Antibody Fv variants against a DUF86 domain-containing protein

Target sequence: MKNDIVYIKHIIDSIEKIESYTDQLGKEGFIKSGLIQDAVIRNLEIIGEATKNISIEFRKEHQGIPWRNMAGLRDVLIHDYFGVDLEIVWNVVEKELSKVKIELIDLI

Starting Fv, numbered sequentially along each chain: VH: QVQLQQPGTDLVKPGASVKLSCKASGYPITNLWNHWVKQRPGQGLEWIGNINFYSGRTNQNEKFKNKATLTVDKSSSTAYMHLSSLTSEDSAVYYCAIHYDDHSYWGQGTTLTVSS VL: DIVMTQSQKFMSTSVGDRVSVTCKASQNVFNQVAWYQQKPGQSPKALIYSASNRLSGVPDRFTGSGSGTDFTLTISDVQSEDLTEYFCEQNFFLSPTFGGGTKLEIK

Modelled complex:
């Protein structure tokens, strides 16, 4: 339980790194940059792994956080046959991560 | 037992406003999203938006951003949706819903009729 | 927005049959799909979450399958109480959307 806050801080840190890497970058710029793609995907995997280490009890108390979506990021990203679906990665980055970060910040 | 209580009906005139309520009980009011869903007669379900009981933050379907305003009163465990500038297109059943512990709980819905 | 399409608005079936209701997402939603049953005059009732996980109290004859963009709710050994309406929902992160619904009717 005390370690849950450490994992939440890791998730927030990874979201902030993704935001930094994609700052002022559009969808087309993301699709054209393999270096940024790799950096973003790695931090999404870190988010997924850190989420899986948060206790069940903590997650049940804070069910407004999309824990399943976050935990599933690692599983989907590492099992893609032809690489990662970049449209989905961009959709998560563009539309979801900042909302998730705001909700997570309230927990620390 | 988890319950979401909504008034059964409301009749209003075009151009008016209405405030729909959804009272939650039977679970800890914590970091959860209260969702609002519209269903016109004989049609499907349309997500309006949600509001977090803990933070008061909202996410809203762009289609409804100028129609619906979502609020919560934590002390009464009640979520509210204010619908403005009512037209006949707003006549529908409005549901509130939550997802709690892998279950989905829905209110019975409020039937809103907008008629001259 | 992610559009959920149930291409068949009505389907005819008989008690005891096997029927499959389909739902297509406009983009990959992984397994983040729920299925709902709605009887006339009642609120929706959740049947399936995360594409294939049956909720407690839902009969074994309801089976969810699919991932990515194509999802199916299968009802084996259809009962008379199953002849009602079914909706899919994507709940990928915070902005859910619903399919248009499929009504099962007696053949």

Every structure and binding outcome here is computed, not measured.

Predicted binding after VL Q32S, F92H and L94Y deteriorates sharply from the starting design, the first incumbent. The original side chains hydrogen-bond to target N69 (Q32) and rest against target I88 and V92 (F92) and K99 (L94). The variant has no reliable modelled placement, and no single change can be blamed.

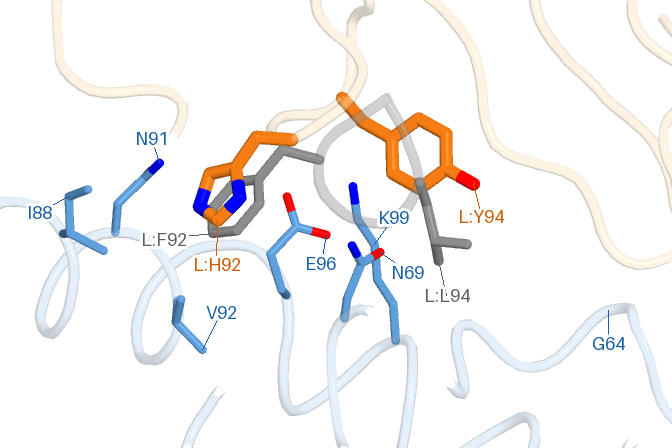
VL F92H and L94Y on the earlier pose near target I88, V92 and K99, with old side chains gray, new ones orange and target residues blue. Dashes in these pictures mark polar contacts in a single prediction; the text counts only contacts that most of the models share.

With VH H99N in CDR-H3, the binder plausibly binds the same as the incumbent. Histidine makes no steady target contact, and asparagine only grazes target Q63. The hydrogen bond from VL Q32 to target N69 disappears at no evident cost. The change is not kept.

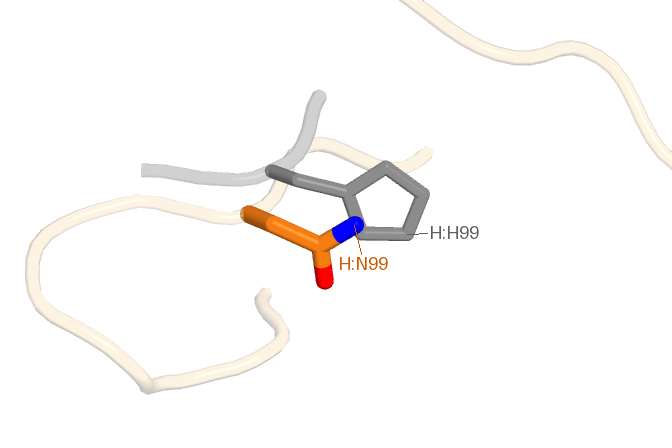
VH H99N, with no target residue close enough to draw.

If VH Y100N is made, binding is likely to be poorer. Both side chains lie against target Q63, but neighboring VH D101 shifts its backbone hydrogen bond from target Q63 to R68, and VL F93 loses its backbone bond to target N69. A small polar residue may support this loop less well, so tyrosine stays.

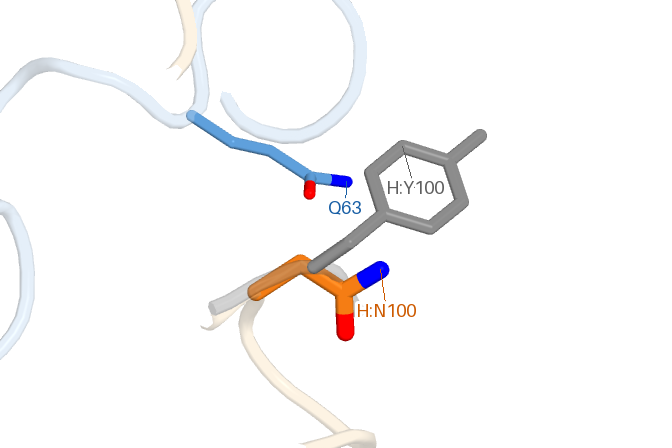
VH Y100N beside target Q63.

VL F93Y, in CDR-L3, yields a looser predicted binder. Phenylalanine nestles among target P66, N69, L73, V92, E96 and V100, whereas tyrosine reaches only N91 and E96. VL F92 and L94 pick up backbone hydrogen bonds, but the added hydroxyl appears to suit this largely nonpolar pocket poorly. The incumbent stands.

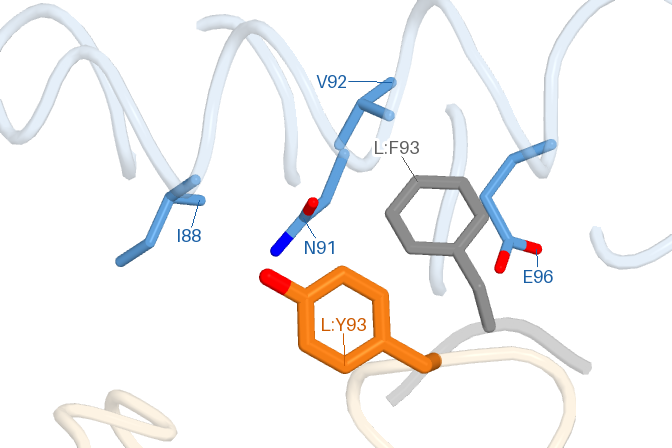
VL F93Y near target N91, V92 and E96, with the old binder laid onto the new pose.

The predicted outcome for VL F93S is a large loss, and the model cannot place the variant with confidence. Serine is small and polar, so it presumably leaves the phenylalanine's pocket unfilled. It is discarded.

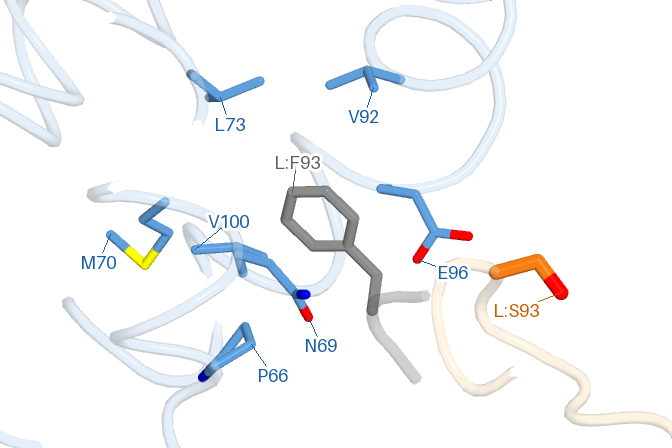
VL F93S on the earlier pose among target P66, L73, V92 and V100.

Predicted binding after VH Y54R, VH Y100L and VL Q32M improves, and this variant becomes the incumbent. In CDR-H2, VH Y54 only brushes target D106, while arginine forms salt bridges with target E103 and D106. VH L100 has less contact with target Q63 than tyrosine does, though VH D101 gains a hydrogen bond there. VL M32 trades the hydrogen bond to target N69 for packing against target R68. Charge pairing is an appealing explanation, but the three changes are not tested separately.

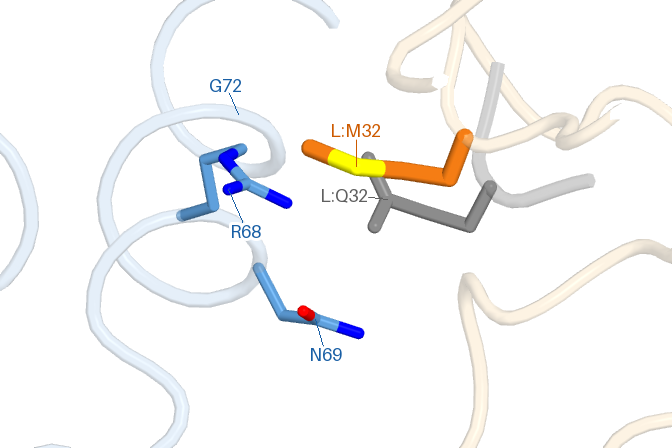
VL Q32M near target R68, N69 and G72.

With VL Y49F, S50G and L94P in place, the binder plausibly binds far worse, and no dependable complex emerges. In the incumbent, VL Y49 leans on target R68, VL S50 skims it, and VL L94 meets target K99. Glycine loosens a backbone and proline constrains one, so either could disturb its loop. None is kept.

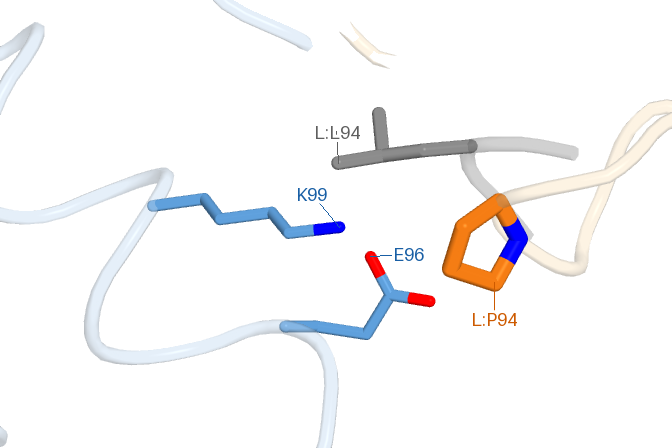
VL L94P on the earlier pose near target E96 and K99.

If the framework change VL Y49W is made, binding is likely to be poorer. Tryptophan still contacts target R68, but VL M32 no longer does, suggesting that the larger ring crowds this spot. A new backbone hydrogen bond from VL L94 to target E96 does not compensate, and tyrosine stays.

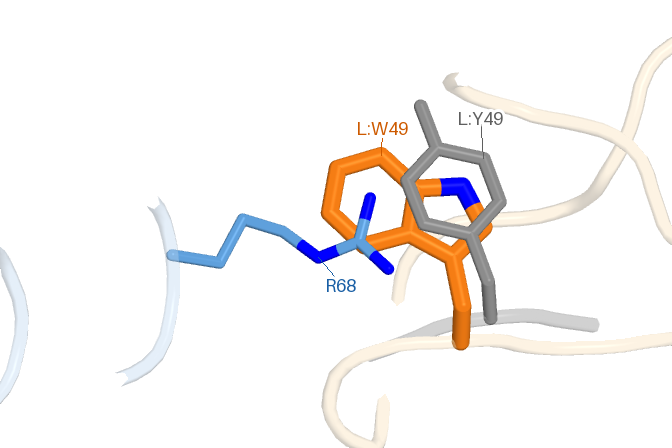
VL Y49W beside target R68.

VL Y49F alone yields a predicted binder equivalent to the incumbent and is not adopted. The ring still sits against target R68, so the hydroxyl seems dispensable. This points to S50G, L94P or the combination as the source of the preceding triple variant's loss.

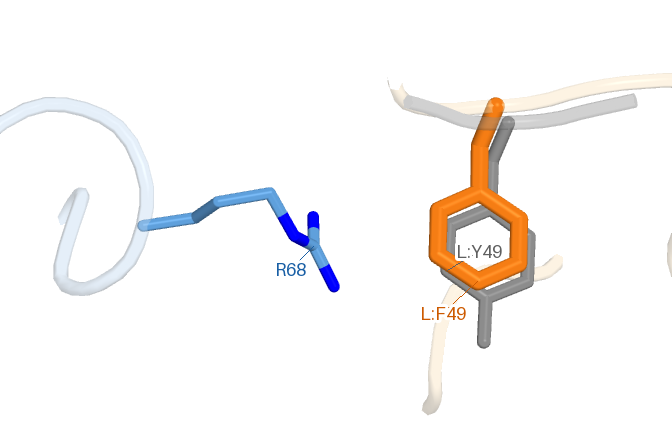
VL Y49F beside target R68.

The predicted outcome for VL L94F is a gain, making it the incumbent. Leucine contacts only target K99, while phenylalanine also reaches target P66, V100 and E103, and VL F93 regains contact with V100. The broader ring probably covers more nonpolar surface, including the carbon stems of the charged residues.

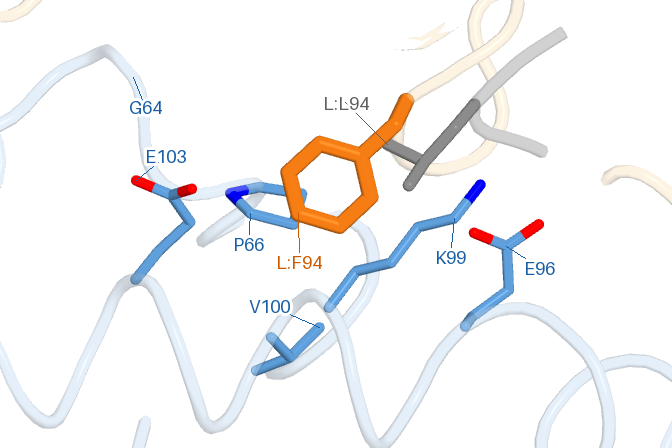
VL L94F among target P66, K99, V100 and E103.

Predicted binding after VL F30L, in CDR-L1, remains comparable. Leucine keeps target V76 and I88 but gives up G72 and L73, while VL F93 gains target L73 and loses V92. A smaller hydrophobic side chain apparently suffices, though the incumbent keeps phenylalanine.

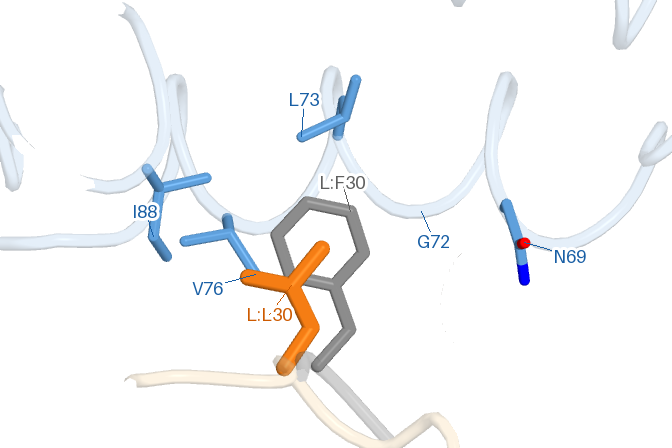
VL F30L near target G72, L73, V76 and I88.

With VH N31A in CDR-H1, the binder plausibly binds the same. Asparagine touches target H62 and hydrogen-bonds to the backbone of target E61 and, through its own backbone, G64. Alanine merely skims G64. VH R54 also loses its salt bridge to target D106, while VH L100 settles against target Q63. The contacts do not explain why so little changes, and alanine is not adopted.

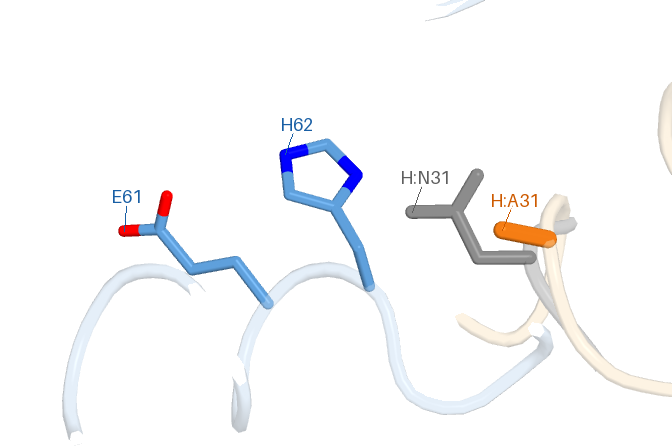
VH N31A near target E61 and H62.

If VL F93Q is made, binding is likely to be far poorer, and the variant's position on the target is uncertain. Glutamine is longer than serine, but its polar amide probably cannot replace a ring lying against target P66, V92 and V100. Phenylalanine stays.

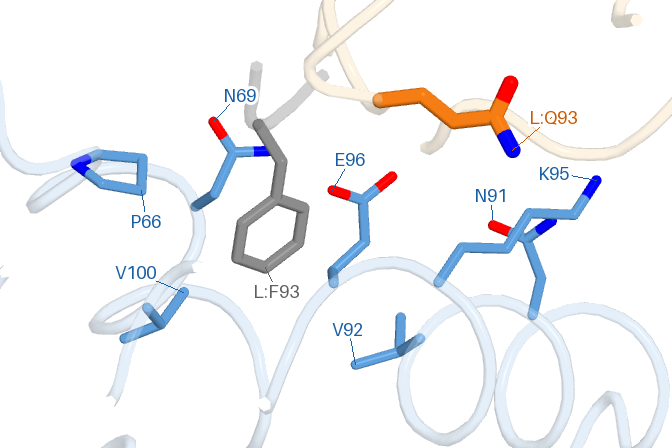
VL F93Q on the earlier pose among target P66, N69, V92 and V100.

VH D102E yields a predicted binder on a par with the incumbent and is not kept. Both acids form a salt bridge with target R68, whose flexible side chain can presumably accommodate the extra length.

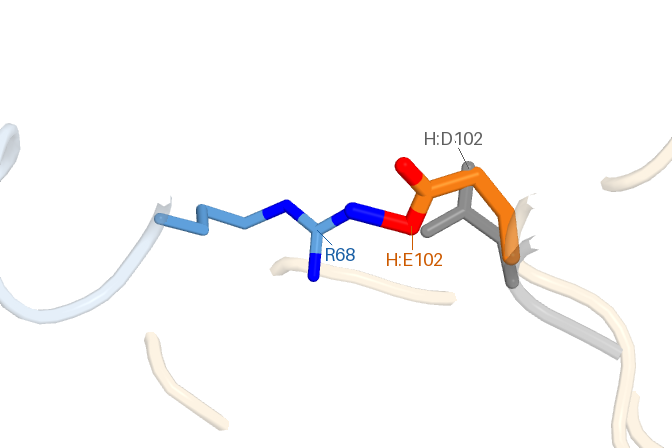
VH D102E beside target R68.

The predicted outcome for VH L32N is a gain, and it becomes the incumbent. Asparagine rests against target Q63 as leucine does, so the differences lie nearby. VH N31 and R54 gain hydrogen bonds to target H62, and VH N31 adds a backbone bond to target Q63. Lost are the bonds from VH N31 to target E61 and VH N59 to target K99, along with the salt bridge from VH R54 to target D106. The smaller polar residue may let CDR-H1 fit the target loop more closely.

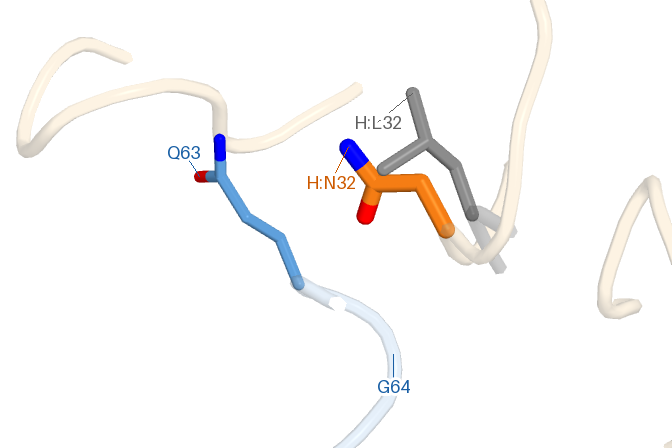
VH L32N near target Q63 and G64.

Predicted binding after VH N31Q, N32Q and N52H deteriorates sharply. VH Q31 still touches target H62 but loses its hydrogen bonds to target H62, Q63 and G64. VH Q32 only grazes target Q63 and G64, and VH H52, like the asparagine it replaces, makes little contact. VH R54 and D101 also lose hydrogen bonds. The larger side chains may disrupt the fit, but their effects cannot be separated, and none is kept.

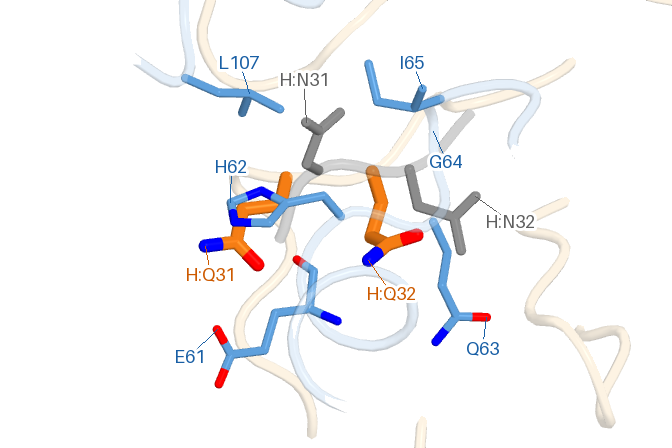
VH N31Q and N32Q beside target E61, H62, Q63 and G64.

The best design carries VH L32N, Y54R and Y100L with VL Q32M and L94F. It is predicted to bind far better than the start, with a confidently modelled interface.

Final sequence: VH: QVQLQQPGTDLVKPGASVKLSCKASGYPITNNWNHWVKQRPGQGLEWIGNINFRSGRTNQNEKFKNKATLTVDKSSSTAYMHLSSLTSEDSAVYYCAIHLDDHSYWGQGTTLTVSS VL: DIVMTQSQKFMSTSVGDRVSVTCKASQNVFNMVAWYQQKPGQSPKALIYSASNRLSGVPDRFTGSGSGTDFTLTISDVQSEDLTEYFCEQNFFFSPTFGGGTKLEIK

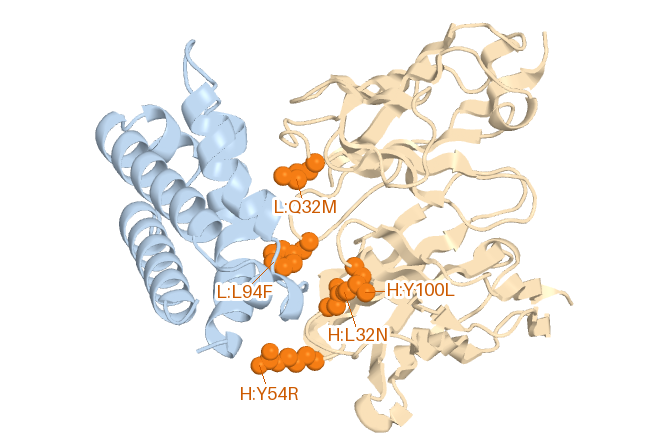
The whole final complex, with the target pale blue, the binder pale orange and side chains that differ from the start as orange spheres.

The predictions favor a hydrophobic CDR-L3 against the target surface around P66, V92 and V100. VL 93 needs phenylalanine among the residues tried, and VL 94 does better with phenylalanine than leucine. VL F92 and either phenylalanine or leucine at VL 30 cover the neighboring patch around target I88. At target R68, the models accept either acid at VH 102 and tyrosine or phenylalanine at VL 49.

Along the target loop from H62 to G64, the predictions favor asparagine at VH 32, amid hydrogen bonds from VH N31, W33 and D101, although alanine is tolerated at VH 31 in an earlier design. VH R57 pairs with target E103 and D106 but is never varied, while VH R54, VH L100 and VL M32 are supported only as a set. The changes to avoid are polar side chains at VL 93, tryptophan at VL 49, asparagine at VH 100, and the combined enlargement of VH 31, 32 and 52. The variants pairing VL L94Y with Q32S and F92H, or VL L94P with S50G and Y49F, are also strongly disfavored.